Reading mutations in a nanobody against a TnsA domain protein

The starting design is a 125-residue nanobody that rests its CDR1 and CDR3 loops on a TnsA endonuclease N-terminal domain-containing protein from Endozoicomonas montiporae. All structures and outcomes here come from computation, not measurement.

The target, possibly one domain of that protein: MGMHLATESPNEFNFAEFLEADSRVRGFISQPQTITYDLYQIGHQYTADFLVDFYIFKPTFYEIKPKGFEMSEEEEDKFYEIEKTFNDMDFNFILVTGDYIEKGLV

The starting nanobody: EVQLLESGGGLVQPGGSLRLSCAASGRTKLLKNYGWFRQAPGKGREFVATILVNDGSTYYGDSVKGRFTISRDNSKNTAYLQMNSLRAEDTAVYYCAAAKFYPFAATRPEQYDYWGQGTQVTVSS

Structure prediction before any mutation:
Amino acid sequence: MGMHLATESPNEFNFAEFLEADSRVRGFISQPQTITYDLYQIGHQYTADFLVDFYIFKPTFYEIKPKGFEMSEEEEDKFYEIEKTFNDMDFNFILVTGDYIEKGLV
Amino acid sequence: EVQLLESGGGLVQPGGSLRLSCAASGRTKLLKNYGWFRQAPGKGREFVATILVNDGSTYYGDSVKGRFTISRDNSKNTAYLQMNSLRAEDTAVYYCAAAKFYPFAATRPEQYDYWGQGTQVTVSS
């Protein structure tokens, strides 16, 4: 797995280490394919931090945020549309804070 | 953010029933899991039940399986815990919890982002 070495931040580095240690993870990549989503009837592009392939769960896209990250109402609407877009493609989407990395995800 | 408000606790005789409610308010559109935990005096917080928002799947702790039922009303952002065949060992403070962006069964307290203040359930003759 070379994907660990491509991380952009300490939080992403820590998350990649968690993925490598989790026996349910078959593999993962950073900076996966970009998708488009609509917010307030305007098209936008989005690229998640990781795509994770599991043995027993469907493929899951992850957005990594620092501990204590708070969303504005617009950011909540944004990530709601992003999650819906991935769900419509039969993928999971998870936004992860540092707390989840420290305590485990699954 | 999100606030959770439990109700429905009280005093009940062994073998009786109670229905707990957990009303979520605020920015609830991202919630993916509702859970119930309980804490008896001198003990740690014990997993009771969880329900997934996306597909309604439910999971229960071994001590309550078959007696308790978790459910949810999507239109009201409210989760319920129907507690039947209550026993003295069910006496505890019951806490509602909710998680955003977590589509898996959440059976550990660390997986939850929001917590209510708790409601007392006492099973006593």

Numbering is sequential along each chain, with no antibody scheme. In CDR1, binder Arg27, Lys29 and Lys32 form salt bridges with Glu76, Asp77 and Glu83 on an acidic target helix. In CDR3, binder Phe101 lies among target Met71, Phe79, Glu83 and strand residues Phe93 to Leu95, while binder Phe104 meets target Phe57, Ile94 and Val106. Each mutant is made from the baseline, the best design so far, and compared with it.

Is a mutant with tryptophan in place of Phe101, histidine in place of Tyr102 and tyrosine in place of Phe104 going to bind worse? Yes, it is predicted to, and no reliable pose emerges. The original rings all touch hydrophobic target residues, so extra bulk or polarity may fit poorly, though no single mutation can be blamed.

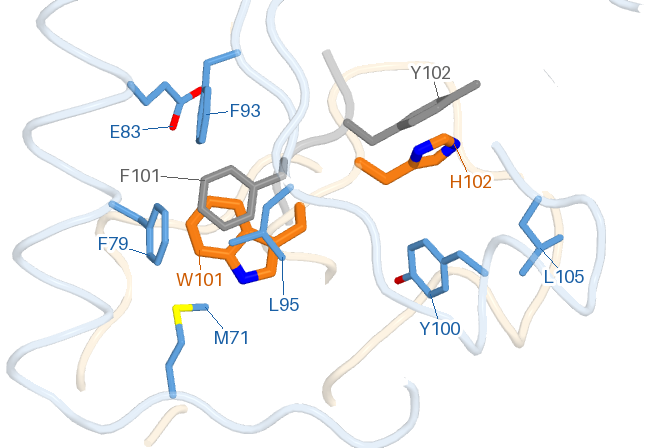
Tryptophan in place of Phe101 and histidine in place of Tyr102 near target Met71, Phe79 and Leu105, with old side chains gray, new ones orange and target residues blue. Here and below, any dashes link polar atoms that lie close in one sampled model; the text counts only contacts that most of the models share.

How does a mutant with glutamine in place of Lys100 and valine in place of Phe101 compare with the baseline? It is predicted to bind more tightly, and both mutations carry forward. Lys100 only grazes target Tyr100, whereas the glutamine brushes target Ile94 and Leu95. The valine leaves the phenylalanine's site for target Val96 and Lys103, and the backbones of binder Thr28 and Lys29 gain hydrogen bonds to target Glu76. Some other contacts lapse, but the loops may settle better overall.

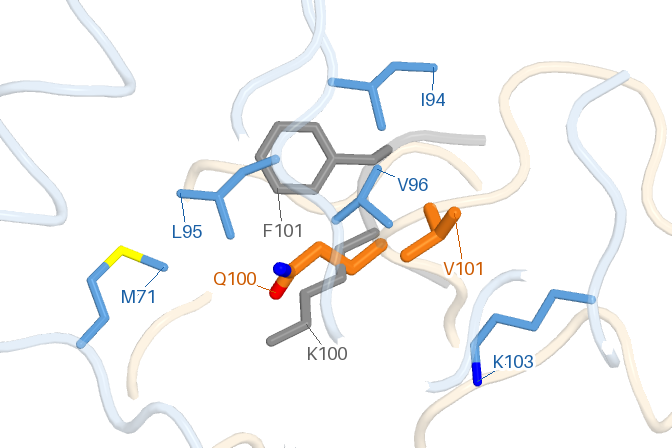
Valine in place of Phe101 and glutamine in place of Lys100 near target Ile94, Leu95 and Val96, with the old binder laid onto the new pose.

Does alanine in place of Asp113 improve binding? No, predicted binding falls sharply. The aspartate's salt bridge to target Lys103 gives way to contact with target Tyr100. The pose shifts, and binder Tyr102 and Pro103 lose target Val106 and Ile94 respectively. The charge pair may help position this version of CDR3.

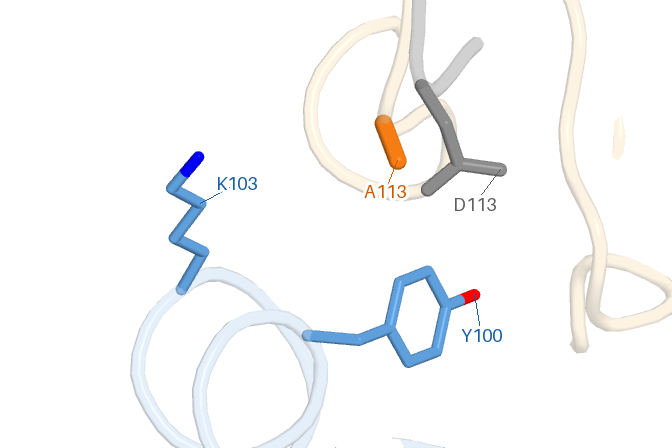
Alanine in place of Asp113, with target Tyr100 and Lys103.

Are isoleucine in place of Leu30 and valine in place of Tyr102 likely to strengthen binding? No, the prediction is much weaker, with no dependable pose. Leu30 nestles against target Met71, Phe79 and Leu95, and Tyr102 touches target Val106 and hydrogen-bonds to its backbone. Isoleucine branches differently and valine lacks the tyrosine's reach, so either could be responsible.

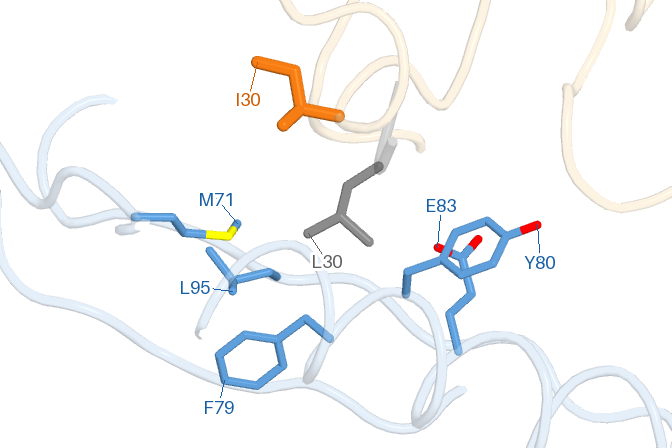
Isoleucine in place of Leu30, with target Met71, Phe79 and Leu95.

Will valine in place of Ala99, tryptophan in place of Phe104 and alanine in place of Asp113 make binding worse? No, predicted binding improves, and all three join the baseline. Val99 reaches target Tyr100, where Ala99 has no lasting contact. Trp104 keeps target Phe57 and trades target Val106 for Phe54, an aromatic patch that plausibly suits a broader ring. Ala113 gives up the salt bridge but touches target Tyr100 and hydrogen-bonds to it through its own backbone. Since that alanine fares badly alone, its effect appears to depend on its companions.

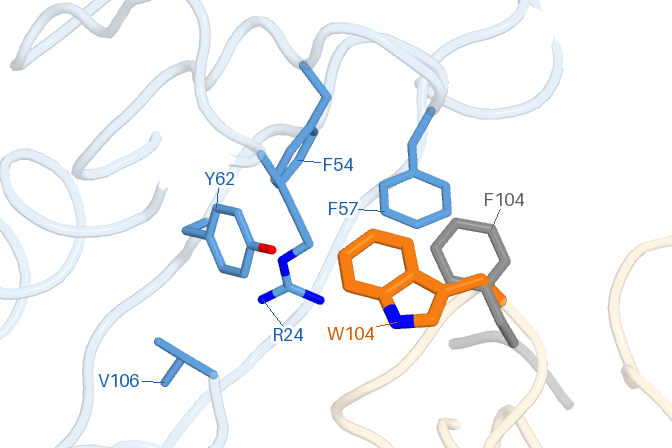
Tryptophan in place of Phe104, with target Arg24, Phe54, Phe57 and Val106.

How do threonine in place of Lys32 and threonine in place of Tyr112 affect binding? It is predicted to be far weaker, and the pose becomes uncertain. Lys32 pairs with target Glu83 and leans on target Ile94, which a short, neutral threonine is unlikely to reproduce. Tyr112 only skims target Tyr100, but its loss may matter too.

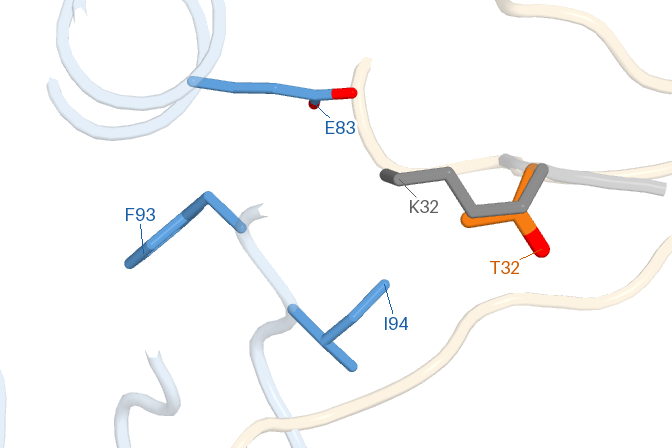
Threonine in place of Lys32 near target Glu83 and Ile94, with the mutant laid onto the earlier pose.

Do isoleucine in place of Leu30 and alanine in place of Val101 make the nanobody bind better? No, computed binding drops steeply, without a trustworthy pose. Leu30 fits between the target's helix and Leu95, while Val101 covers target Ile94, Val96 and Tyr100. Reshaping one and shrinking the other may loosen both loops, though isoleucine is never tested alone.

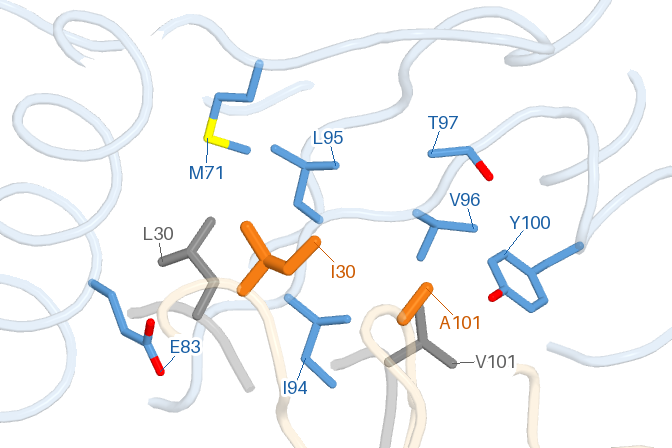
Alanine in place of Val101 and isoleucine in place of Leu30, with target Met71, Ile94, Val96 and Tyr100.

Is valine in place of Gln100 likely to strengthen binding? No, it is predicted to weaken it greatly, leaving no convincing pose. The glutamine hydrogen-bonds to the backbone of target Leu95. A valine side chain cannot do so, which suggests that this polar link to the strand matters.

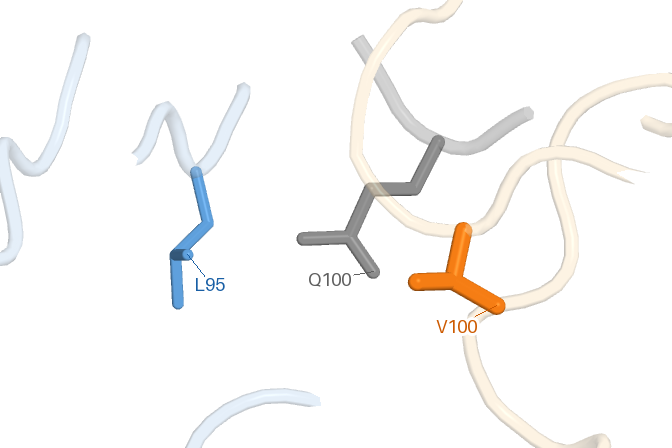
Valine in place of Gln100, with target Leu95.

Is the mutant with isoleucine in place of Gly26 going to bind worse? Yes, far worse in the prediction, with no settled pose. Gly26 hardly meets target Glu76, so contacts explain little. Glycine may allow a backbone shape that CDR1 needs.

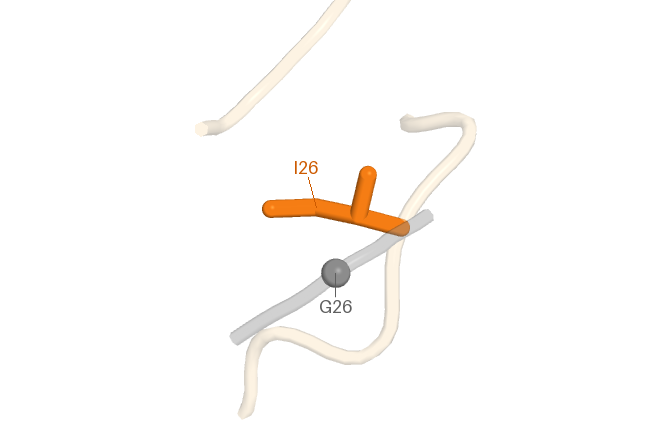
Isoleucine in place of Gly26, with no target residue close enough to draw.

How does the mutant with isoleucine in place of Tyr112 compare? It is expected to bind much more weakly. The tyrosine's faint contact with target Tyr100 disappears, and the effects spread: binder Leu30 and Gln100 lose target Leu95, and binder Val99 loses target Tyr100. Tyr112 therefore seems to support the loop arrangement.

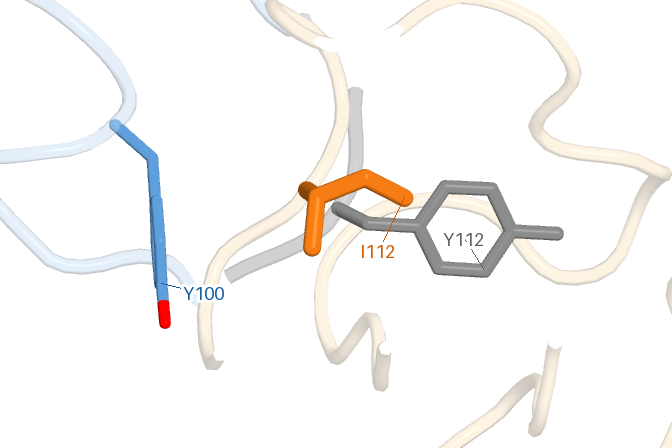
Isoleucine in place of Tyr112, with target Tyr100.

Does threonine in place of Val101 improve binding? No, predicted binding goes down. Threonine keeps the valine's contacts with target Ile94, Val96 and Tyr100 and adds a hydrogen bond to the backbone of target Leu105. However, binder Val99, Tyr102 and Pro103 lose contacts. A hydroxyl in these largely nonpolar surroundings may cost more than its bond returns.

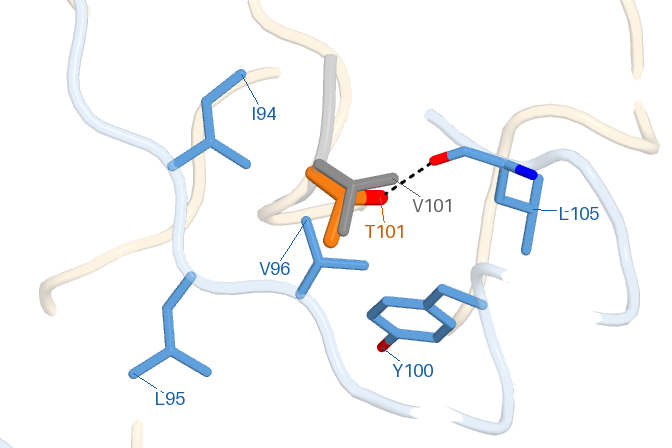
Threonine in place of Val101, with target Ile94, Val96, Tyr100 and Leu105.

Are threonine in place of Glu110 and serine in place of Ala113 likely to strengthen binding? No, the prediction is far weaker and offers no reliable pose. Glu110 merely brushes target Leu105, while Ala113 sits against target Tyr100. Serine could keep the backbone hydrogen bond there, so the contacts give no clear explanation.

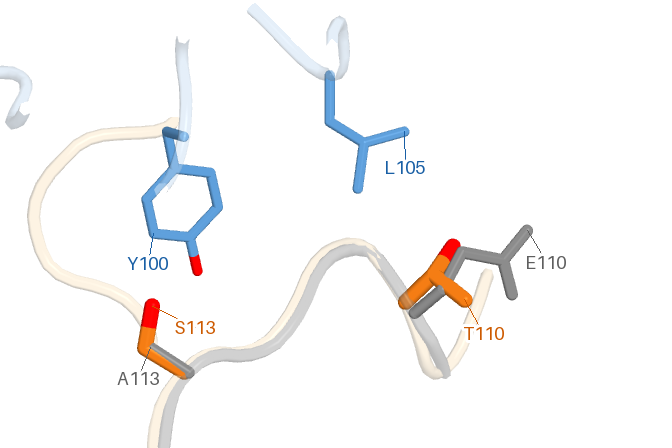
Serine in place of Ala113 and threonine in place of Glu110 near target Tyr100 and Leu105, with the mutant laid onto the earlier pose.

Will serine in place of Gly26, alanine in place of Tyr102 and lysine in place of Trp104 make binding worse? Yes, predicted binding is much worse, and the pose is unresolved. Tyr102 touches and hydrogen-bonds to target Leu105, and Trp104 covers target Phe54 and Phe57. Removing both rings probably strips away useful hydrophobic surface, and losing the glycine may add to the cost.

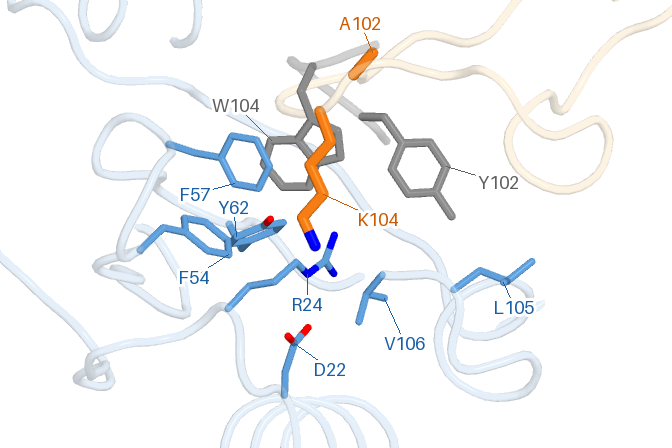
Lysine in place of Trp104 and alanine in place of Tyr102 near target Phe54, Phe57 and Leu105, with the mutant laid onto the earlier pose.

How do arginine in place of Leu30 and leucine in place of Asn54 affect binding? It is modelled as far weaker, with no dependable pose. Despite the acids nearby, Leu30 occupies a mostly greasy site lined by target Met71, Phe79, Tyr80 and Leu95, where a charge probably fits badly. Asn54, in CDR2, only grazes target Glu83, Asn87 and Asn92, and its share is unknown.

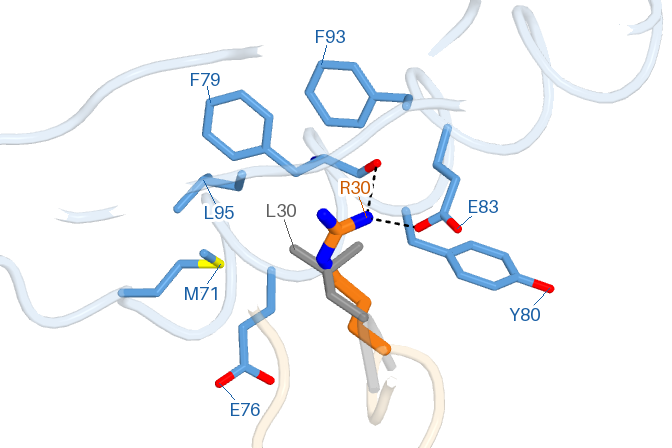
Arginine in place of Leu30, with target Met71, Phe79, Tyr80 and Leu95.

Do threonine in place of Arg27, tyrosine in place of Arg108 and tryptophan in place of Tyr112 improve binding? No, predicted binding falls a long way. Arg27 hydrogen-bonds to the backbones of target Met71 and Ser72 and lies along target Glu73 and Glu76, whereas the shorter threonine reaches only Glu76. Neither new ring keeps its predecessor's slight contact, and binder Tyr102 loses its packing against target Leu105. Any of the three could contribute.

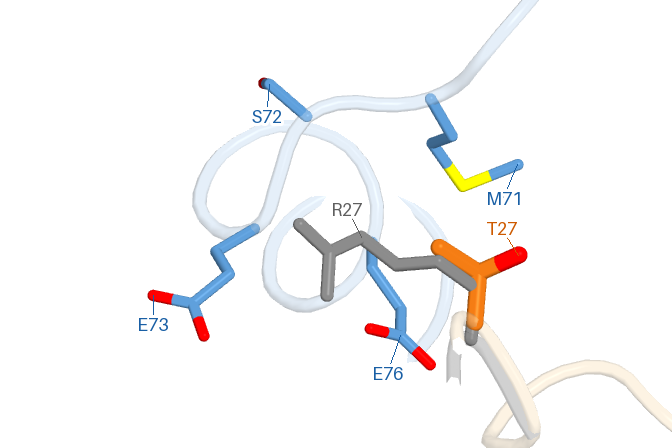
Threonine in place of Arg27, with target Met71, Ser72, Glu73 and Glu76.

Is glycine in place of Ala105 likely to strengthen binding? Yes, it is predicted to, and it enters the baseline. Neither residue makes lasting target contact. Nearby, binder Trp104 gains target Arg24 and binder Tyr102 gains target Tyr100, although binder Leu30 loses target Leu95 and binder Val101 loses target Ile94 and Val96. Glycine may give the loop freedom to seat its rings better.

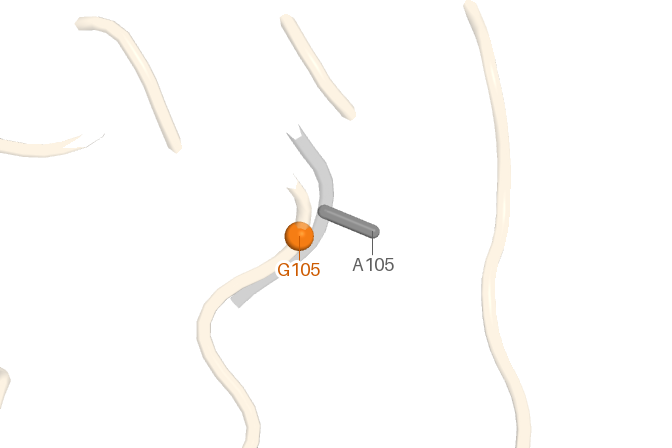
Glycine in place of Ala105, with no target residue close enough to draw.

Is a mutant with serine in place of Pro103, glycine in place of Glu110 and tyrosine in place of Gln111 going to bind worse? Yes, far worse by prediction, and no firm pose appears. Pro103 rests on target Asn92 and Ile94, Glu110 skims target Leu105, and the Gln111 backbone hydrogen-bonds to target Tyr100. Losing a proline while adding another glycine may leave CDR3 too flexible.

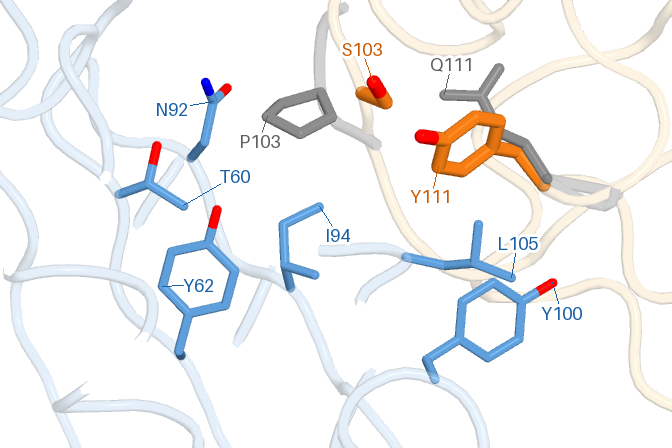
Serine in place of Pro103 and tyrosine in place of Gln111 near target Asn92, Ile94 and Tyr100, with the mutant laid onto the earlier pose.

How does a mutant with isoleucine in place of Gln100, tryptophan in place of Val101 and methionine in place of Tyr102 compare? It is expected to bind much more weakly, with no credible pose. The side chains that hydrogen-bond to target Leu95 and Leu105 are gone, and tryptophan may be too large where valine meets target Tyr100. The earlier valine at binder position 100 suggests that losing the glutamine could be enough.

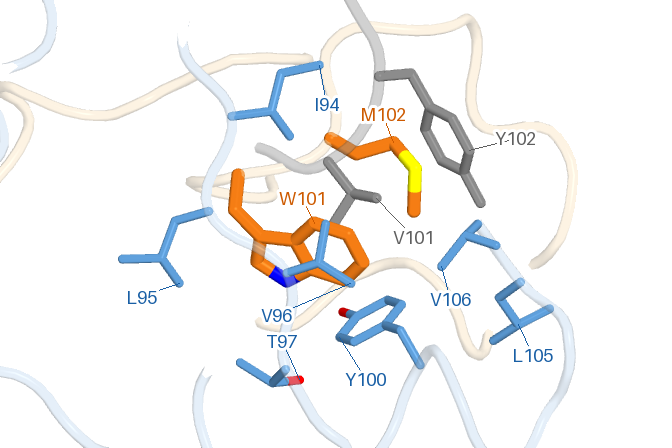
Tryptophan in place of Val101 and methionine in place of Tyr102, with target Leu95, Tyr100 and Leu105.

Do glutamine in place of Arg27, tyrosine in place of Val99 and alanine in place of Pro103 improve binding? No, predicted binding drops sharply and the pose is uncertain. The mutant loses a positive charge beside target Glu73 and Glu76, may crowd target Tyr100, and lacks the proline ring against target Ile94. These effects cannot be separated.

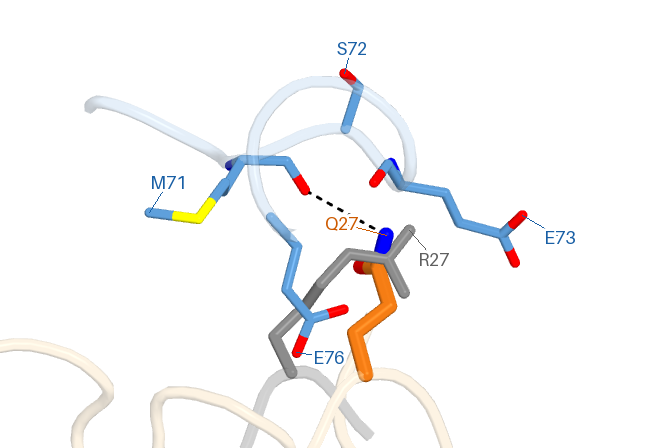
Glutamine in place of Arg27, with target Met71, Ser72, Glu73 and Glu76.

The best design overall is the baseline reached with glycine in place of Ala105, which also carries Val99, Gln100, Val101, Trp104 and Ala113. It is predicted to bind far better than the start, with a confidently modelled interface.

Its sequence: EVQLLESGGGLVQPGGSLRLSCAASGRTKLLKNYGWFRQAPGKGREFVATILVNDGSTYYGDSVKGRFTISRDNSKNTAYLQMNSLRAEDTAVYYCAAVQVYPWGATRPEQYAYWGQGTQVTVSS

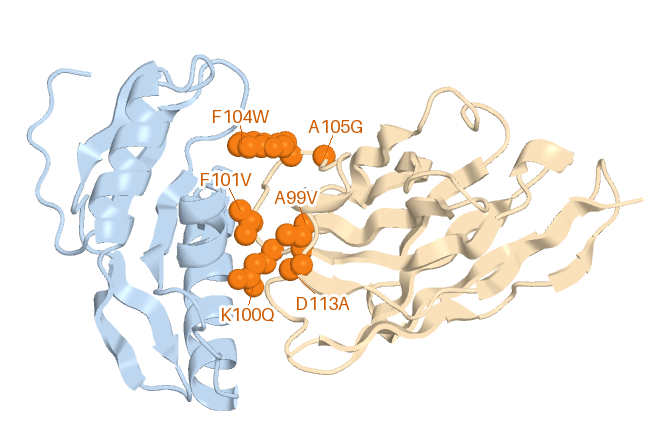
The final complex, with the target pale blue, the binder pale orange and side chains that differ from the start as orange spheres.

Along the target's acidic helix, the predictions favor long, positive side chains at binder positions 27, 29 and 32, with binder Leu30 against target Met71 and Phe79. At the target's strand, they favor a hydrogen-bonding glutamine at binder position 100 and proline at 103. Target Tyr100 suits the small nonpolar binder residues Val99, Val101 and Ala113 together, with binder Tyr102 reaching on to target Leu105. Target Arg24, Phe54 and Phe57 suit a broad ring such as binder Trp104. Several of these preferences rest on combined mutations or on contacts alone.

The predictions also favor binder Gly26, Gly105 and Tyr112, which make little or no contact but may shape the loops. The clearest things to avoid in the binder are isoleucine at 26 or 112, valine at 100, threonine at 101, and alanine at 113 without its accompanying mutations.